# A helical minibinder against a Pseudomonas ParB/Sulfiredoxin domain-containing protein

The starting design is a 94-residue helical minibinder. Its first two helices lie against the target's C-terminal region, around Leu254, Arg257, Arg270 and Val271, while its first and fourth meet an N-terminal target helix bearing Leu18, Lys22 and Leu25.

Target: MSDMPRAPGVAGLFTAQLVEEKQKLAAAGPRRVHPDAQSVGGDSLLARFPEKPKAPQQPEISDAERQGNLIQEIDPSLVEPWAFADRPEDEMGDLDQLTQAIRAAGQAVPGLVRPNPSKPGHYELIFGLRRWLVSKDLERPFLCVVKELDDKSAFAAMEHENNLRENLSSWAKAKSYQRALDQGVYKNQTSLAAELGLQRQTLNNLLTFFRIPRELMDAIGPMGKVSVLTAKAIVALVNDENHGERYKRTLIELAPRIRSGAMSDKVLQRVVRSNQGAVGAASAIEVVGKSGEKLGSIRRTERGSVQITLSSKLNSDLTLDDLSKRIAALLEQQGDAGASED

Starting design: NNTKFADDILEVLFYIEHAIYYVESKEVKEKLVEFYMKLVRLDNGNPTDEEVLKVFRELEAYVEKELGNPSHSKKDLISLGLIYLALTEAIAKA

Structure prediction before any mutation:
């Protein structure tokens, strides 16, 4: 006699089709995100080295210097445009906001120059045209890296700079831009967006990371895999007028899943909004015995009721009926004490 | 995480996330969220093997019941089936 199947399900469920779907999901790569999860990150143009200007000080060795990329301040009159660079007219656009930003706080992002083979002591600009023009107009030092590059390597450096901007995480960009705003370099997001070549809305979306409550930022920790869409979802959830505190507690429980980048913003929202469970779990008070053993926990729900959870290891002689009577007696004593004769 | 099922928890969570995204039945979504949070809490709390197996078997029983429901769409049945396969592979290690 064959055993009865427990469920009709899997044997009748297009087994080849299930294997195919499992293989598709495994092939999605180490990220393991849903197919329509996307970052709503910034434009292709990014600042790579956000920096609040400081008064000149004794030079310090940076990571760039260890890699042979010495960052220097150079008289911009010694720099001229590289002849092979393609310079669209929109790179020469309105420089007023950039000028005011550099005047107030100096240059944040270094350019790249090479020694001019035809003019000893002079340089050719590989990238950083807008910043060089503004530095020249303001008669301020031009912050740049100086590299000996042949024409092929100089062109590759221009192309690599574009590619590097595209590879920065939304979180890395957001930190950089928030620091520039916090240090008072820019009047507003519009002027910072102008320096970066970004639309204002793109910058505003990136800065959403910093509207996440501190407690939740600390629980998530590194956010290099957190998308802008996920950050916006988190902020919307915690600001919900009716459920924001409950949603925040659920988000803290989900922090490792958020950190990993595996949850799409849509799945995150569905899980958080649907979760009826562990209200106030982090605020629960443990009930401990004299030996320190955990007997249970007590928490107050958002509606103000008290929830008591007791260990499954309770003495088998303690029935729910006995417990109910003892709880009632305890609560009536509190009322009786408040209503005493005096 | 000291349980021998640590990687299995993450694998099951992945397929539940897939199901929460694709499943059309609201009732199934809500139940899957309940199990998702149970497993997330287990994973955060350094569970024993028996604690993990208890939740795996509870979820397996729920998914088996729903796989037997003829009113589910093919899409919903595939999503549930993926969870079921991950669970049976994990439980077989017990």
């Amino acid at each position: 006699m064959s055993d009865m199947p427990r469920a009709p399900g899997v044997a009748g469920l297009f087994t080849a089709q299930l294997v195919e779907e499992k293989q598709k999901l495994a092939a999605a790569g180490p990220r393991r995100v849903h197919p329509d999860a996307q970052s709503v990150g910034g434009d292709s143009l990014l600042a790579r080295f956000p920096e609040k200007p400081k008064a000149p000080q004794q030079p310090e060795i940076s990571d760039a210097e260890r890699q042979g990329n010495l960052i220097q301040e150079i008289d911009p009159s010694l720099v001229e445009p590289w002849a092979f660079a393609d310079r669209p007219e929109d790179e020469m656009g309105d420089l007023d906001q950039l000028t005011q930003a550099i005047r107030a706080a100096g240059q944040a992002v270094p350019g790249l120059v090479r020694p001019n083979p035809s003019k000893p002591g002079h340089y050719e600009l590989i990238f950083g045209l807008r910043r060089w023009l503004v530095s020249k107009d303001l008669e301020r030092p031009f912050l740049c890296v100086v590299k000996e590059l042949d024409d092929k390597s100089a062109f590759a450096a221009m192309e690599h700079e574009n590619n590097l901007r595209e590879n920065l995480s939304s979180w890395a960009k957001a930190k950089s831009y928030q620091r520039a705003l916090d240090q008072g370099v820019y009047k507003n997001q519009t002027s910072l967006a102008a320096e970066l070549g970004l639309q204002r809305q793109t910058l505003n979306n990136l800065l959403t990371f910093f509207r996440i409550p501190r407690e939740l930022m600390d629980a998530i920790g590194p956010m290099g895999k957190v998308s802008v869409l996920t950050a916006k979802a988190i902020v919307a959830l915690v600001n919900d007028e009716n459920h924001g505190e409950r949603y925040k507690r659920t988000l803290i429980e989900l922090a490792p899943r958020i950190r990993s980048g595996a949850m799409s913003d849509k799945v995150l929202q569905r899980v958080v909004r649907s979760n009826q469970g562990a209200v106030g779990a982090a605020s629960a008070i443990e009930v401990v015995g004299k030996s320190g053993e955990k007997l249970g926990s007590i928490r107050r729900t958002e509606r103000g009721s008290v929830q008591i959870t007791l260990s499954s290891k309770l003495n088998s002689d303690l029935t729910l009926d006995d417990l109910s009577k003892r709880i009632a007696a305890l609560l009536e004593q509190q009322g009786d004490a408040g209503a005493s004769e005096d | 995480n000291n349980t021998k099922f640590a990687d299995d928890i993450l694998e099951v969570l992945f397929y539940i996330e897939h199901a929460i995204y694709y499943v059309e039945s609201k009732e199934v979504k809500e139940k899957l969220v309940e199990f998702y949070m149970k497993l997330v809490r287990l994973d955060n709390g350094n569970p024993t093997d028996e604690e993990v197996l208890k939740v795996f078997r509870e979820l397996e029983a729920y998914v088996e019941k729903e796989l037997g429901n003829p009113s589910h769409s093919k899409k919903d049945l595939i999503s549930l089936g993926l969870i079921y396969l991950a669970l049976t592979e994990a439980i077989a290690k017990a």

All structures and binding effects here come from prediction, not laboratory measurement. Changes are always to the binder, and each variant is compared with the incumbent, the best design so far.

## Ile20Gln, Tyr21His, Met37Leu and Leu67Trp

Ile20 and Tyr21 hydrogen-bond through backbone to target Arg270, Met37 lies against target Thr250, Glu253, Leu254, Val271 and Asn275, and Leu67 grazes the target's N-terminus. The variant is inferior by the score. Trp67 finds target Ala7 and Ala11, but both Arg270 bonds disappear and Leu37 keeps only Val271 and Asn275. Either loss could be responsible.

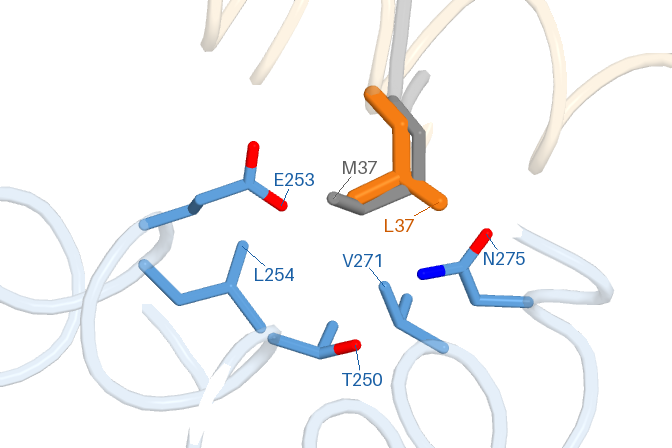
Met37Leu (old side chain gray, new orange) among target Thr250, Glu253, Leu254, Val271 and Asn275 (blue). In every panel, a dashed line is a polar contact in that particular model; the discussion ignores those that don't recur across predictions.

## Arg41Asp and Lys74Arg

Arg41 in helix 2 forms a salt bridge with target Glu253; Lys74 in helix 4 contacts target Phe14 and Gln17. Together the changes are predicted to impair binding severely, leaving no reliable pose. Aspartate facing Glu253 plausibly turns attraction into repulsion, though Arg74 may contribute.

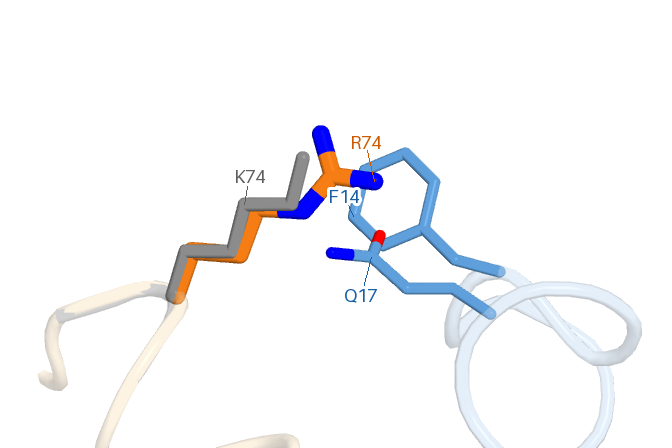
Lys74Arg, overlaid on the earlier pose, beside target Phe14 and Gln17.

## Glu17Asn, Tyr22Ile, Lys74Arg and Ile78Val

Glu17 pairs with target Arg257, and Tyr22 brushes target His34. Lys74 and Ile78 rest on the target's N-terminal region. This variant scores far below the incumbent, and its placement is uncertain. Losing the Arg257 salt bridge is one candidate cause; Lys74Arg, shared with the previous variant, is another.

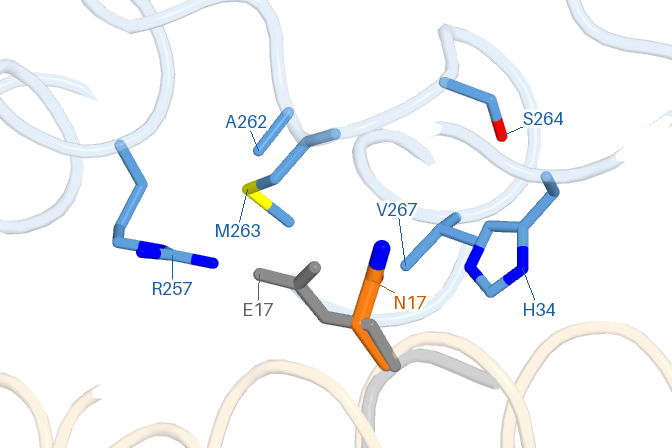
Glu17Asn, overlaid on the earlier pose, near target Arg257, Met263 and Val267.

## Tyr36Arg

Tyr36 in helix 2 lies against target Met263 and Val271 and hydrogen-bonds to target Arg257. The modelled interaction gets much weaker, with no dependable arrangement. Arginine probably suits this site poorly, replacing a ring on nonpolar surface with a positive charge near Arg257.

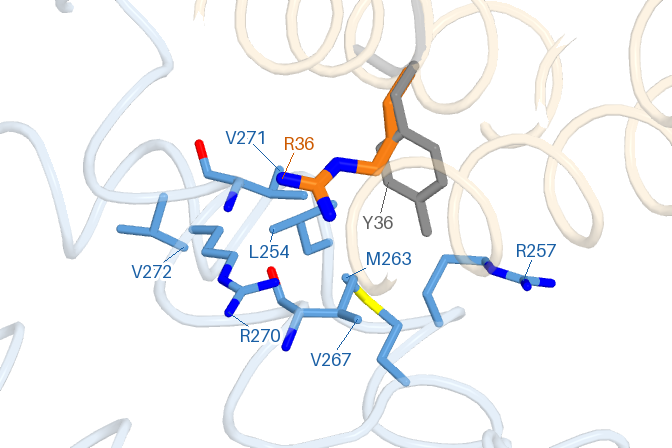
Tyr36Arg, overlaid on the earlier pose, among target Arg257, Met263 and Val271.

## Leu10Arg

Leu10 in helix 1 only skims target Arg257. The change is predicted to improve binding and is carried forward. Arg10 makes equally little contact, while binder Ile20 gains target Val271 and Met37 loses it. These shifts do not clearly explain the gain.

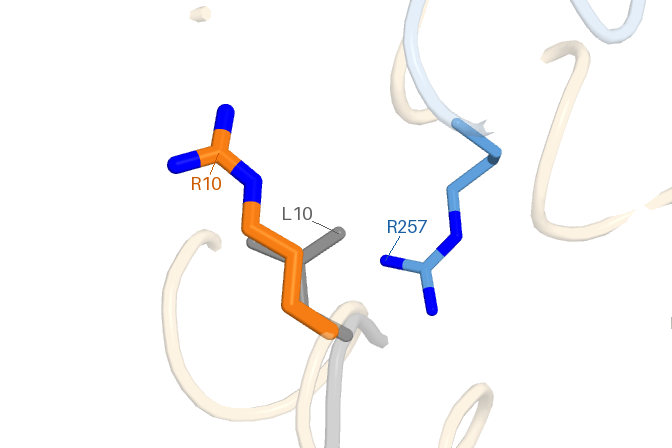
Leu10Arg beside target Arg257.

## Leu77Lys and Ile91Leu

In helix 4, Leu77 grazes target Val10 and Ile91 has no lasting contact. The pair is predicted to be harmless but is not kept. Neither new residue holds the target, suggesting that both positions are peripheral.

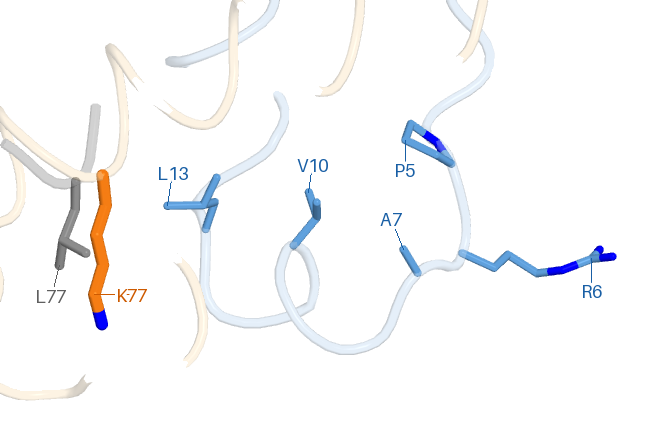
Leu77Lys near target Arg6, Ala7 and Val10.

## Phe14Trp and Ile20Val

In helix 1, Phe14 rests on target Leu25 and Arg32, and Ile20 on target Arg270 and Val271. The variant scores about level with the incumbent, which stays. Trp14 moves to target His34 and the shorter Val20 retains only Arg270, so gains and losses may cancel.

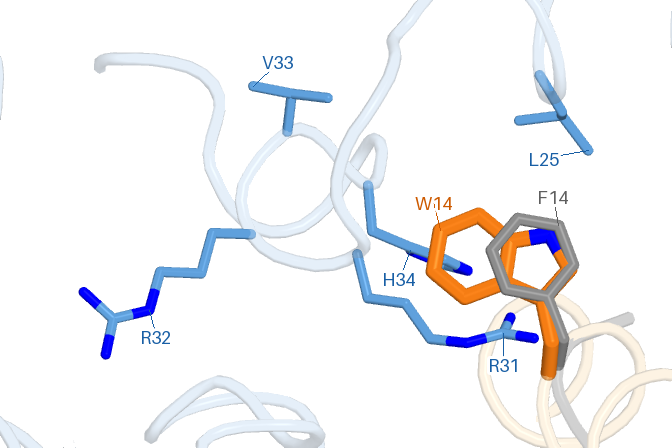
Phe14Trp near target Leu25, Arg32 and His34.

## Glu17Phe and Leu85Asn

Glu17 contacts target Arg257 and Val267, while Leu85 in helix 4 covers target Leu18. Predicted binding is greatly impaired, and no trustworthy pose emerges. One change removes a charge partner and the other makes a hydrophobic contact polar; either might be the cause.

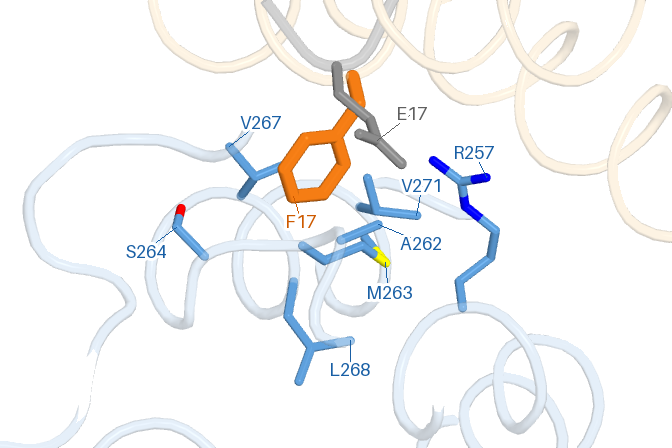
Glu17Phe, overlaid on the earlier pose, near target Arg257, Met263 and Val267.

## Glu11Phe

Glu11 in helix 1 forms a salt bridge with target Arg32. The change is predicted to be harmful. Phe11 finds no steady partner, so the design apparently trades an ion pair for an unused hydrophobic ring.

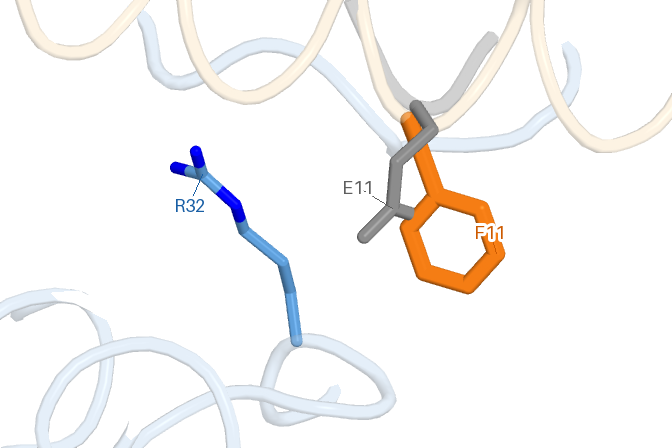
Glu11Phe beside target Arg32.

## Asn69Asp and Glu89Ala

Asn69 sits in a loop without target contact; Glu89 in helix 4 pairs with target Lys22. The score hardly moves, and the incumbent stands. Neither new residue engages the target, and Glu11 loses Arg32, while binder His18 gains a hydrogen bond to target Glu21. Both lost salt bridges seem dispensable here.

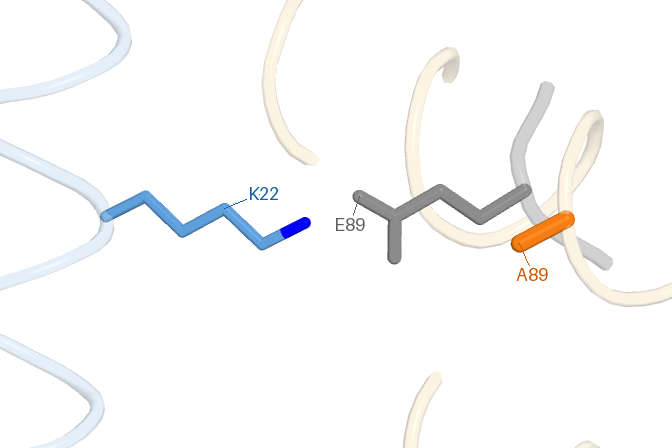
Glu89Ala beside target Lys22.

## Phe14His and Glu30Asp

Phe14 lies on target Leu25 and Arg32, whereas Glu30 in helix 2 has no regular partner. The variant is superior by the score, and both changes are kept. His14 only brushes the target, Asp30 grazes target Ser274, and binder Ile20 shifts from target Val271 to Val267. The contacts offer no clear reason. The Glu11 salt bridge also disappears, so its loss alone probably does not explain Glu11Phe.

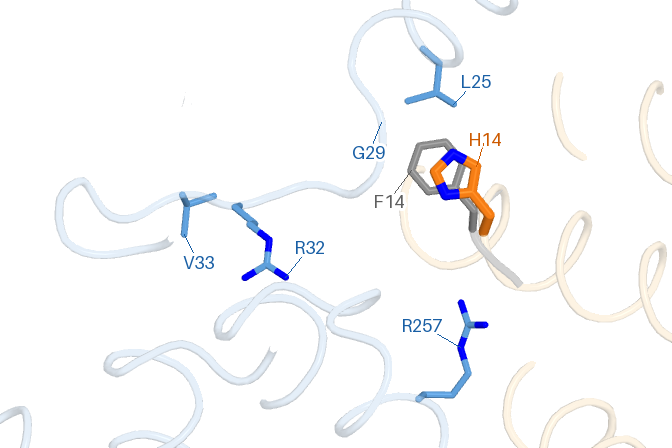
Phe14His near target Leu25, Gly29 and Arg257.

## Lys26Glu, Arg57Tyr, Gly68Ala and Thr88Gln

None of these residues, spread over helices 2 to 4, touches the target steadily. The modelled interaction gets stronger, and all four changes are carried forward. Glu26 makes a salt bridge and a backbone hydrogen bond to target Arg270. Asp30 now pairs with that arginine too and hydrogen-bonds to target Ser274. Charge complementarity is a likely reason, although the other changes, still without contacts, could help the fold.

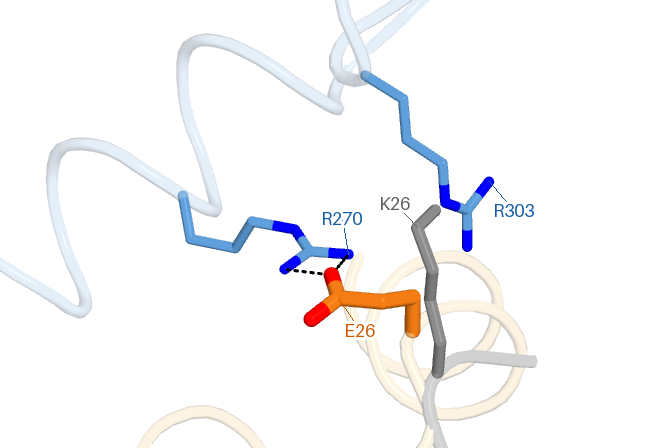
Lys26Glu near target Arg270 and Arg303.

## Tyr84Phe

Tyr84 in helix 4 has no persistent target contact. Removing its hydroxyl is predicted to be neutral, and the change is not kept. Phe84 likewise remains unengaged.

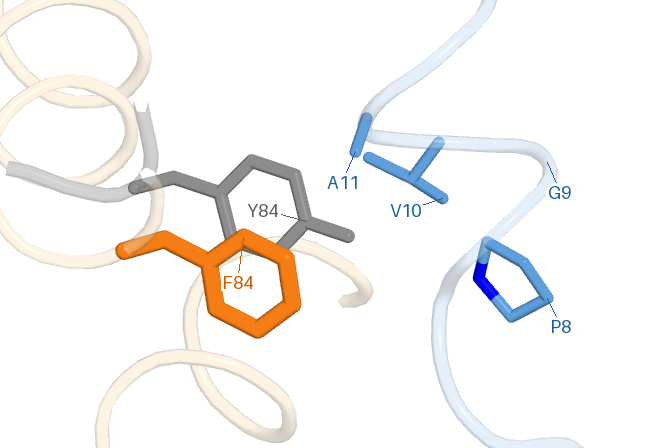
Tyr84Phe near target Pro8, Gly9, Val10 and Ala11.

## Tyr84Ser

The same unengaged tyrosine now loses its whole ring. The variant scores about the same as the incumbent, which remains. Ser84 finds no partner either, suggesting that side-chain size matters little here.

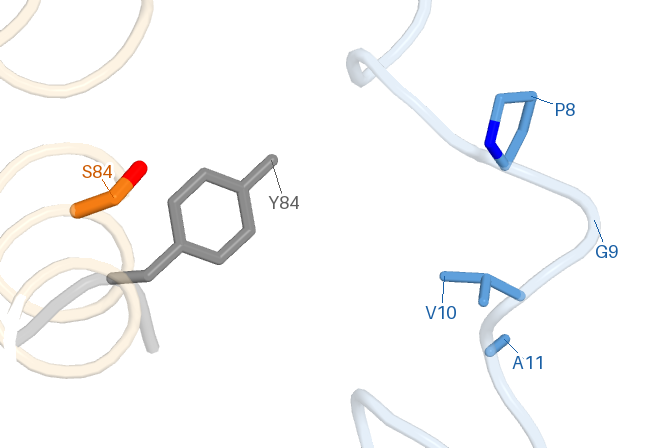
Tyr84Ser near target Pro8, Gly9, Val10 and Ala11.

## Met37Glu

Met37 in helix 2 spans target Thr250, Glu253, Leu254, Val271 and Asn275. The variant is far inferior by the score and cannot be placed with confidence. A carboxylate is probably costly against the nonpolar Leu254 and Val271 and near the acidic Glu253.

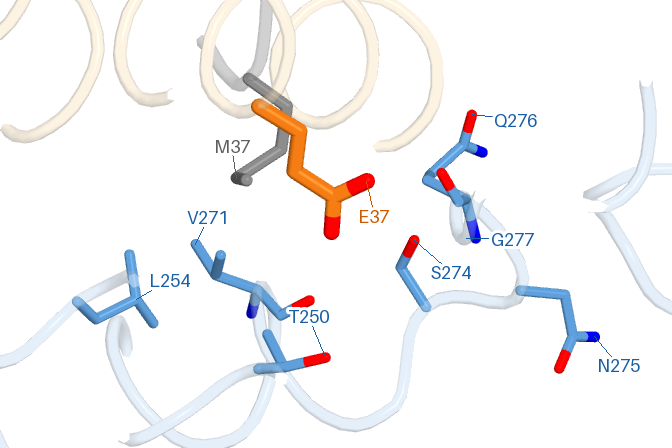
Met37Glu, with target Thr250, Leu254, Val271 and Asn275.

## His18Asp and Asp76Leu

His18 in helix 1 rests on target Leu25; Asp76 in helix 4 has no stable contact. Predicted binding is essentially unchanged, and neither change is kept. Leu76 stays unengaged. Asp18 pairs with target Arg31 and Glu11 with target Lys22, but Glu26 and Asp30 lose their salt bridges to Arg270. The exchanges may balance.

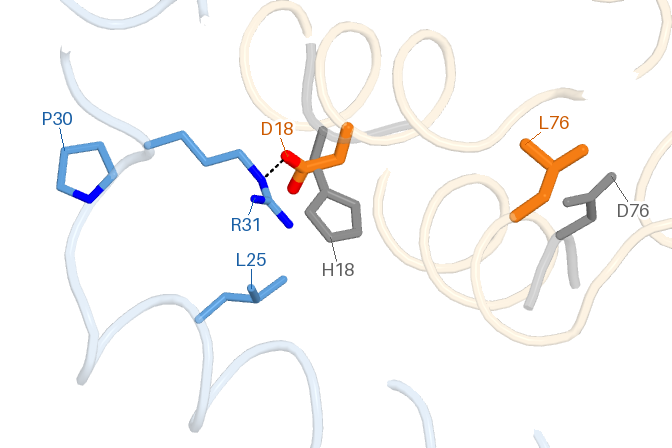
His18Asp, from the variant with Asp76Leu, near target Leu25, Pro30 and Arg31.

## The resulting design

The overall best carries Leu10Arg, Phe14His, Lys26Glu, Glu30Asp, Arg57Tyr, Gly68Ala and Thr88Gln. It scores far above the start, with a confidently predicted interface.

Final design: NNTKFADDIREVLHYIEHAIYYVESEEVKDKLVEFYMKLVRLDNGNPTDEEVLKVFYELEAYVEKELANPSHSKKDLISLGLIYLALQEAIAKA

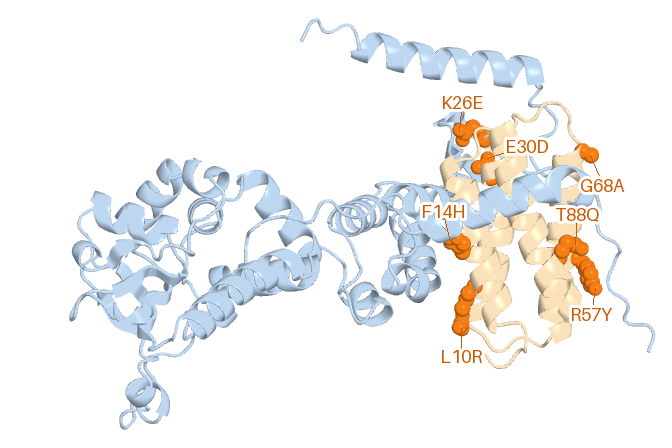
The final complex, with the target pale blue, the binder pale orange and changed side chains as orange spheres.

## What this target wants

The predictions favor uncharged, largely hydrophobic side chains on helix 2: Tyr36 against target Met263 and Val271, and Met37 reaching across target Leu254 and Val271. Single changes support both. Binder Val33 and Val40 extend this surface.

Around it, the predictions favor complementary charges: Glu17 for target Arg257, Arg41 for target Glu253, and Glu26 and Asp30 for target Arg270. That evidence comes from combined changes, as does the case for keeping Leu85 on target Leu18, and the Arg270 pairs appear replaceable. Arg10 is favored for unclear reasons, while binder positions 77, 84, 89 and 91 seem tolerant.

The clearest things to avoid are arginine at binder position 36, glutamate at 37 and, less severely, phenylalanine at 11. Removing the acid at 17, reversing the charge at 41 and placing arginine at 74 are also suspect.